Side-chain swaps in a minibinder for acyl-coenzyme A thioesterase 13

A loop glutamate, just past the end of a strand, stands out from a largely uncharged site on our target, acyl-coenzyme A thioesterase 13. The binder is a helical protein of 88 residues. All structures and binding outcomes here are computed predictions, not measurements.

Target sequence: MANKYLSVVKKAYDTYRAIQVISASEGRVKIEFQVAEEHLNPMGTLHGGCTATLVDIVTSTALLATEKANPGVSVDLCISYLSAVKLGETIIIDASVLRSGKNLAYTRADVLRKSDNKLLATALHTKAFPLISQNNQIKTN

Starting binder: MSEEERILLARFFIFLLTVFPGADPSELFKILSNPKKRKKFFKKARELAKAVKNGTAKDAKEFFSKNSDEKFSPDLLLAFDFFAVALN

Predicted structure:
Amino acid sequence: MANKYLSVVKKAYDTYRAIQVISASEGRVKIEFQVAEEHLNPMGTLHGGCTATLVDIVTSTALLATEKANPGVSVDLCISYLSAVKLGETIIIDASVLRSGKNLAYTRADVLRKSDNKLLATALHTKAFPLISQNNQIKTN
Amino acid sequence: MSEEERILLARFFIFLLTVFPGADPSELFKILSNPKKRKKFFKKARELAKAVKNGTAKDAKEFFSKNSDEKFSPDLLLAFDFFAVALN
């Protein structure tokens, strides 16, 4: 079925501009994210799982923003939640690749409140680049 | 990769994970990990963006059916459409 892929993409892209990529240099990505009702825990603050998901995404994106261009797979994700985040606040997620080797990459992220740059959370995320098994060899053409 | 290309790639990856979770970006990432294929991909994306802006094509599927013998998967066509929007 021939659909208007571009019009669907444009509508989704325009709607999704509330999540903004601020910058993307070699191995470093910053995004902004506005906290809405769907992101809250029952206590009315940003759910820790949502923060973890965002950190996972942005640190993986930072790794993608290297010449290797491979987001890897998670080995460990450790997050320290330092302050609650309220409905309507905008946070900055600032992720960096600390080291990237053949088999492992080490990344970090800070979660900051945009209004005053207060550190809301900090994280370390270790990524792996799985070896191609004998049964899953990727053929080159 | 230029800083502009990194920003586009970051936007695409976040877009896929949040808007099109069923899309499979693995073919694109394989292309982007090869510098020569990466250059060709972005060159084609810029050509598509220009054609969309000028009204000579409505999307990647139409553009490449007219202007290339290459058959692109639905996931690559989605990537081309995304980058065409983001470049304009």

The binder's first helix runs from that glutamate, E26, across target V21, L64 and I57 to Y16, while its fifth helix meets the target between Y5 and Y13. Each variant is built on and compared with the best design so far, called the template.

Can a variant with I14->R and F82->H out-bind the starting template? No, it is predicted to fall far short. Binder I14 originally rests against target I19, and binder F82 against target V9 and Y13, but the variant cannot be placed reliably. Polar groups probably suit these nonpolar contacts poorly, though neither swap can be blamed alone.

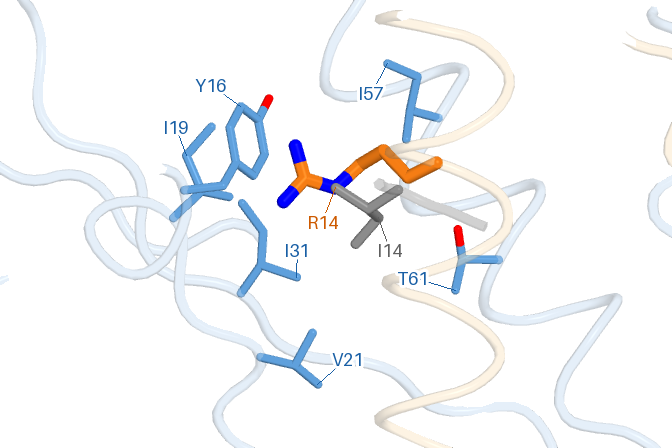
I14->R is overlaid on the template's pose, with the old side chain gray, the new one orange, and target residues including Y16, I19 and I57 blue. These views use one predicted model apiece and draw its polar contacts as dashes; the text follows the consensus of the predictions, so the two can differ.

Is the E3->K variant worse at binding than the template? Yes, it is predicted to be worse. Binder E3 only grazes target A24, and with lysine the binder's position becomes uncertain. So faint a contact does not explain the cost of this charge reversal.

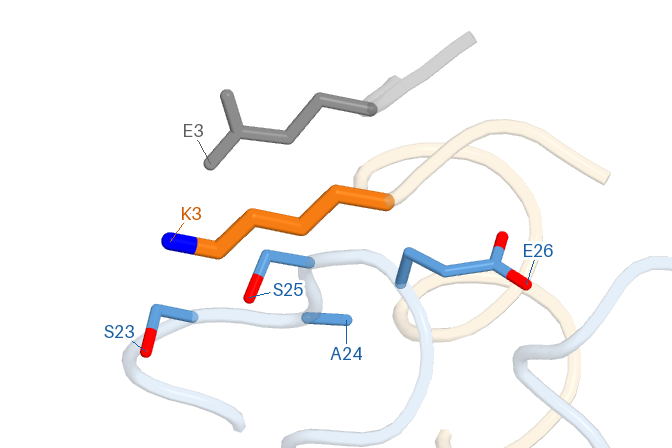
E3->K is overlaid on the template's pose near target S23 through E26.

What happens to affinity when R6->Y and I14->V enter the binder? Predicted affinity holds about steady, and the template stays. Tyrosine keeps the arginine's packing against target A24, S25, E26 and A65, and valine still reaches target I19. The salt bridge to E26 goes, as does binder M1's backbone hydrogen bond to target E67, so neither appears essential here.

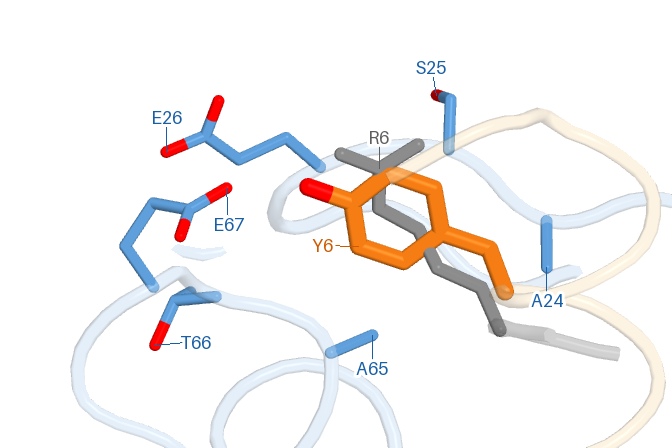
R6->Y is shown with target A24, S25, E26 and A65.

If we swap in A10->Q, does the binder hold on any differently? Not really; the modelled hold is much the same, and the swap is set aside. Alanine sits against target V21, which glutamine hardly meets. The binder shifts, losing its salt bridge to target E26 while its second helix gains contact with target L64 and A65, perhaps an even trade.

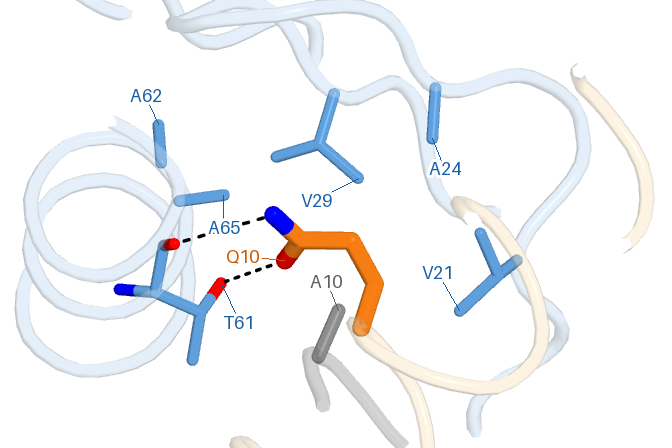
A10->Q is shown among target V21, A24, T61 and A65.

Are R6->E and F15->L likely to make the binder stickier? No, it is predicted to be far less sticky. In the template, binder R6 pairs with target E26 and binder F15 covers target A12; the variant finds no dependable placement. Repulsion between the glutamates is plausible, but the leucine may contribute.

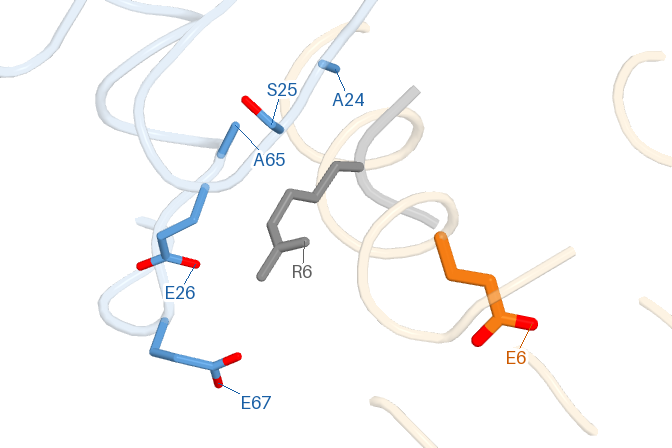
R6->E is overlaid on the template's pose beside target A24, E26 and E67.

Can the R6->L variant out-bind the template? No, its predicted binding falls short. Arginine lies along target A24 through E26, whereas leucine leaves the pose unresolved. Since the tyrosine variant manages without a positive charge, leucine may lack the reach or polar tip that suits this rim.

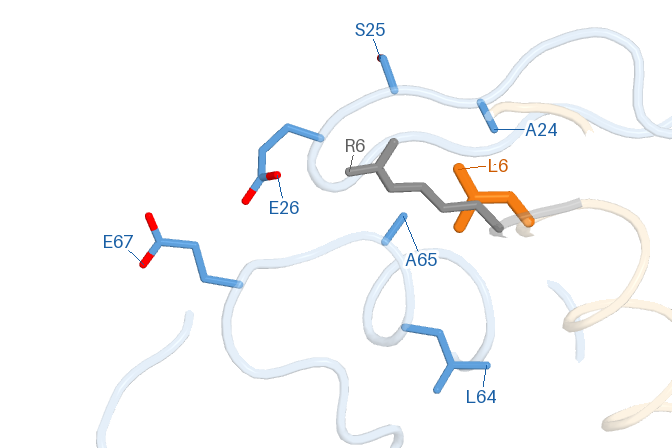
R6->L is shown near target A24, E26, L64 and A65.

Is a variant with F13->Y and L17->M worse at binding than the template? No, it is predicted to be far better, and it becomes the template. Binder Y13 keeps the phenylalanine's contacts with target S60, T61, L64 and P71 and adds I57, which methionine touches just as leucine does. Nearby, binder A10 gains target T61 and binder I14 gains target Y16, although binder R11's hydrogen bond to target Y13 and some other packing disappear. A hydroxyl near serine and threonine, together with a flexible methionine, may seat the helix better, but the credit belongs to the pair.

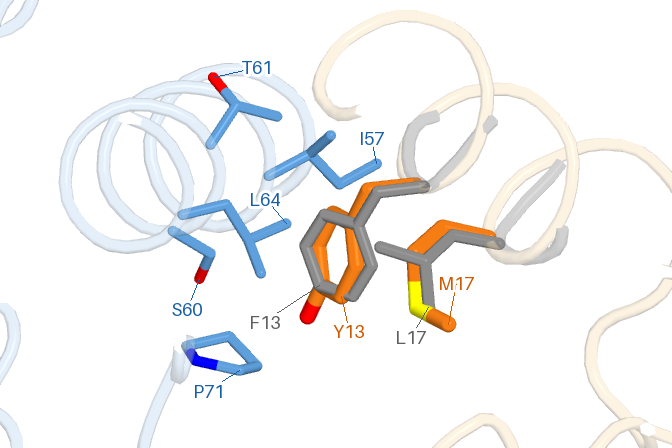
F13->Y and L17->M are shown with target I57, S60, T61, L64 and P71.

What happens to affinity when R11->K and L32->I are introduced? Computed affinity rises, and both swaps join the template. Lysine lies against target V21 as arginine does, and binder residue 32 only brushes target A69 either way. Binder I7 regains target A24, while binder V85 leaves target L6. These small changes do not clearly explain the gain.

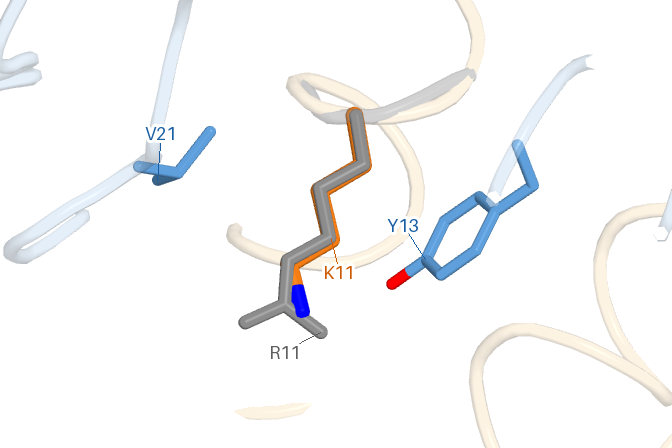
R11->K is shown beside target Y13 and V21.

With F20->H and D81->F swapped in, does the binder hold on any differently? Yes, its predicted hold weakens. The new binder F81 keeps the aspartate's contact with target L6 and adds V9, but histidine gives up binder F20's packing against target V8. Binder F15 and F82 also lose target V9, so the added ring may displace its neighbours.

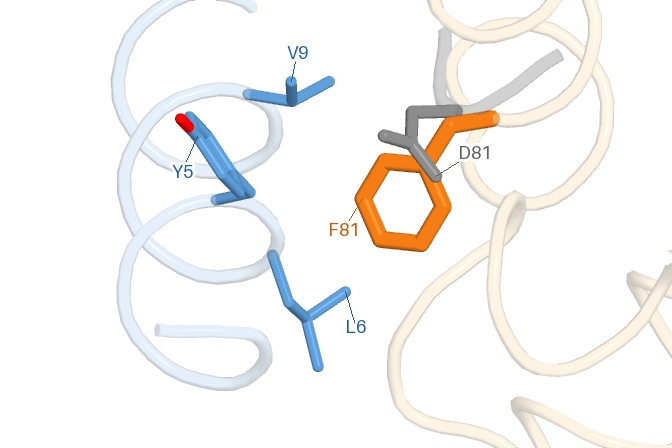
D81->F is shown with target Y5, L6 and V9.

Are R6->E and K58->E likely to make the binder stickier? No, the prediction is a much less sticky binder. In this template, binder R6 donates a hydrogen bond to the backbone of target A24. Glutamate cannot do that, and it puts a negative charge beside target E26. Binder residue 58 also slips off target N3. Both variants containing R6->E fare badly, which suggests repulsion, although neither isolates it.

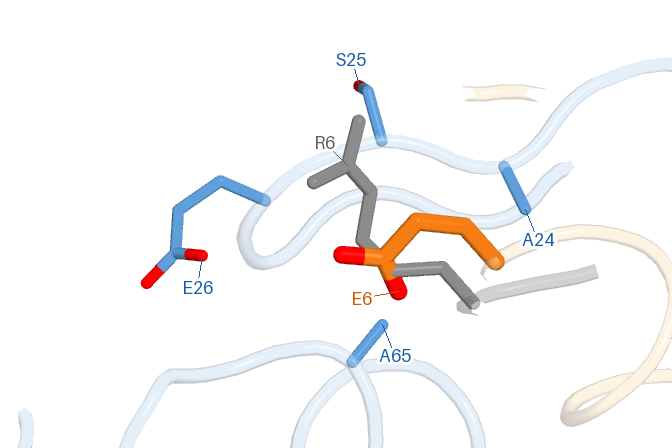
R6->E is shown with target A24, S25, E26 and A65.

Can a variant with I7->H and K58->I out-bind the template? No, it is expected to bind less well. Binder I7 spans target V21 and A24, while histidine keeps only V21. Binder residue 58 trades packing against target N3 for a glancing touch on target L6, and binder A10 loses target T61. Thinner packing from either swap could be responsible.

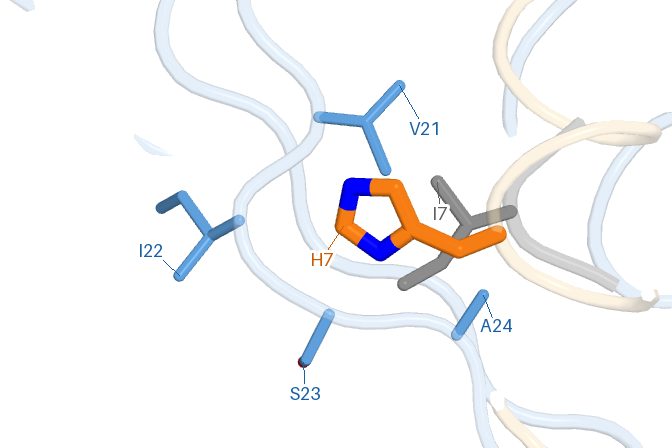
I7->H is shown along target V21 through A24.

Is a variant with D59->N and A86->F worse at binding than the template? No, the two are comparable in prediction, so the template stays. Binder D59 leans on target L6, whereas asparagine only skims target N3 and Y5. Phenylalanine meets target Y13, as alanine already does. The extra bulk brings no evident benefit, unless the swaps offset each other.

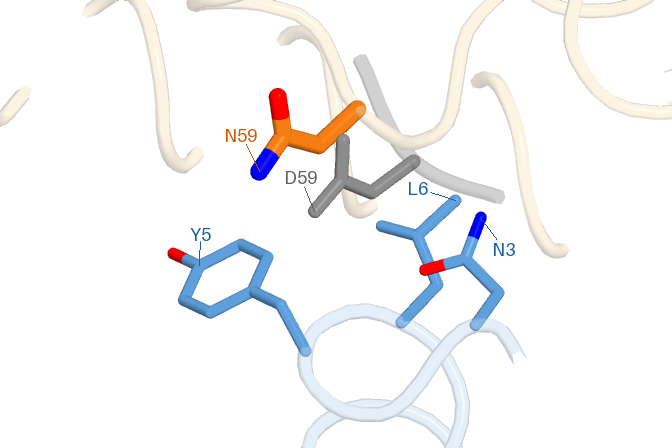
D59->N is shown near target N3, Y5 and L6.

What happens to affinity when A86->E is introduced? Predicted affinity rises, and this variant becomes the template. Glutamate gives up the alanine's contact with target Y13 and scarcely reaches target Y16. Meanwhile, binder F15 moves from target V9 and A12 onto Y16. That aromatic pairing may help indirectly, since the glutamate's own contacts do not account for the result.

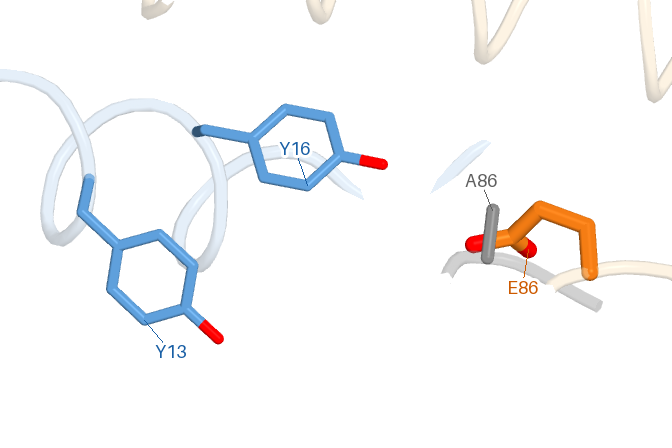
A86->E is shown beside target Y13 and Y16.

If we swap in K11->G, does the binder hold on any differently? Yes, it loses much of its modelled hold. Lysine presses against target V21, while glycine is left with only marginal contact to V21 and Y16. Binder I7 also loses target V21, and binder A10 loses target T61. Glycine removes the lysine's hydrocarbon stem and tends to destabilize helices, and either effect could matter.

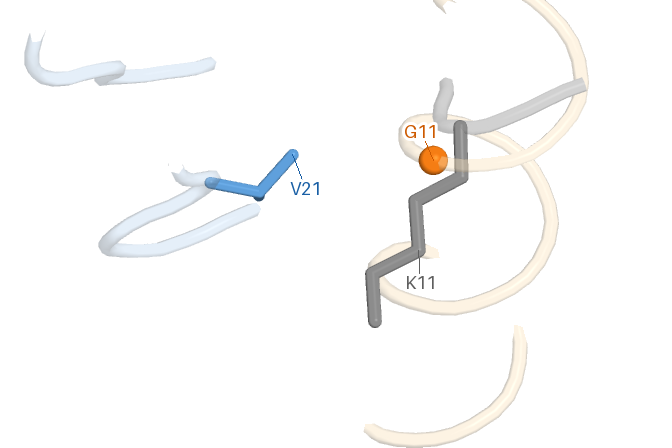
K11->G is shown next to target V21.

Is I7->E likely to make the binder stickier? No, predicted binding is about unchanged, and the swap is not kept. Isoleucine touches target V21 in this template, and glutamate touches target A24 instead. The position seems able to accept a charge, perhaps because the carboxylate can face water.

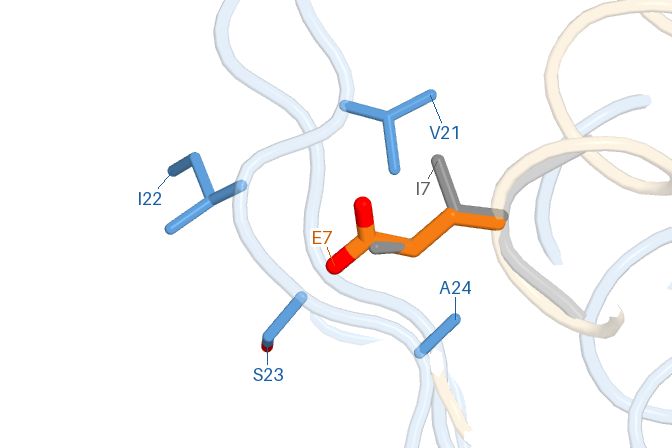
I7->E is shown along target V21 through A24.

Can a variant with I14->V and F82->A out-bind the template? No, its computed binding falls far short. Binder I14 bridges target Y16, I19 and I57, but the shorter valine keeps only I19, and the binder shifts. Binder residue 82 makes only slight contact, with target Y16 before and V9 after. An earlier variant tolerates I14->V, so either this template relies more on isoleucine or the F82 ring matters, possibly for the binder's own fold.

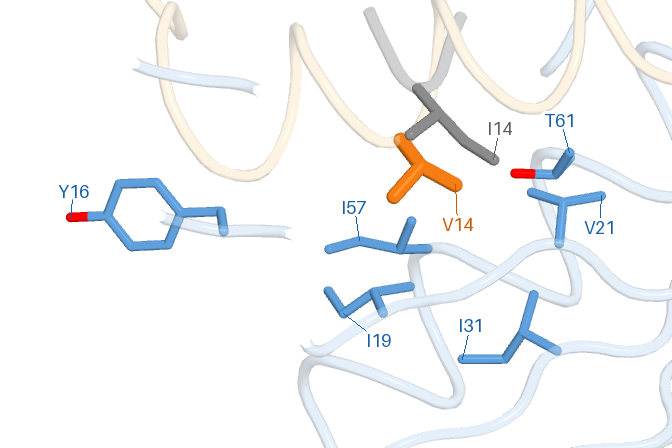
I14->V is shown among target Y16, I19, V21 and I57.

Is a variant with R6->F and M17->L worse at binding than the template? Yes, it is predicted to be far worse. Phenylalanine keeps the arginine's packing and adds target T66, but loses the hydrogen bond to the backbone of target A24. Leucine, like methionine, touches target I57, yet binder A10 comes away from target V21 and T61. The missing polar tip, the missing methionine or both may unseat the helix.

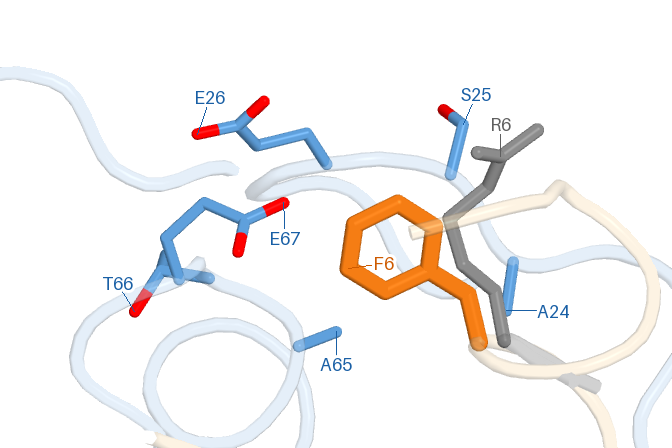
R6->F is shown near target A24, E26, A65 and T66, with the template laid onto the variant's pose.

The best design overall carries F13->Y, L17->M, R11->K, L32->I and A86->E. It has a confidently modelled interface and is predicted to bind far better than the start.

Its sequence: MSEEERILLAKFYIFLMTVFPGADPSELFKIISNPKKRKKFFKKARELAKAVKNGTAKDAKEFFSKNSDEKFSPDLLLAFDFFAVELN

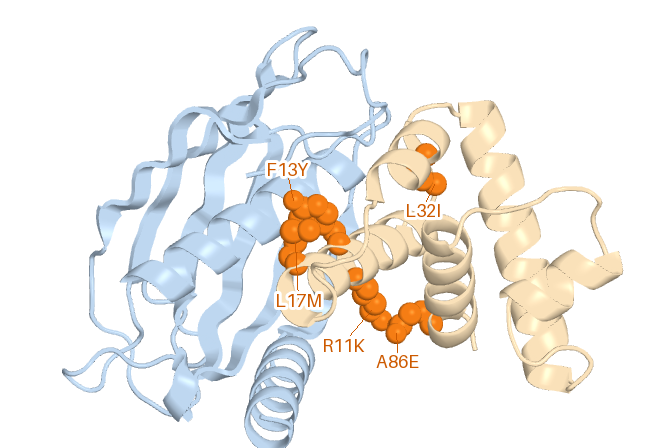
The whole complex shows the target in pale blue, the binder in pale orange, and the side chains that differ from the start as orange spheres.

For this target, the predictions favor an interface carried by the binder's first helix. At its centre, they favor binder Y13 and M17 as a pair, both against target I57, with the tyrosine also covering target S60, T61, L64 and P71. Binder I14 supplies nonpolar bulk between target Y16, I19 and I57. Binder position 11 does well with a long side chain such as lysine over target V21, while alanine suffices at position 10 and position 7 accepts isoleucine or glutamate.

At the rim, the predictions favor a long side chain with a hydrogen-bond donor at binder position 6, arginine or possibly tyrosine, beside target A24 and E26. Binder F29 adds packing against target L64 and P71, and binder R38 pairs with target E67, though neither is varied here. At binder position 86, glutamate is favored over alanine despite little direct contact.

The single swaps to avoid in the binder are K11->G, R6->L and E3->K. Paired swaps, whose effects cannot be separated, also warn most strongly against an acid facing target E26, against combining R6->F with M17->L, and against making binder I14 and F82 both smaller or both more polar.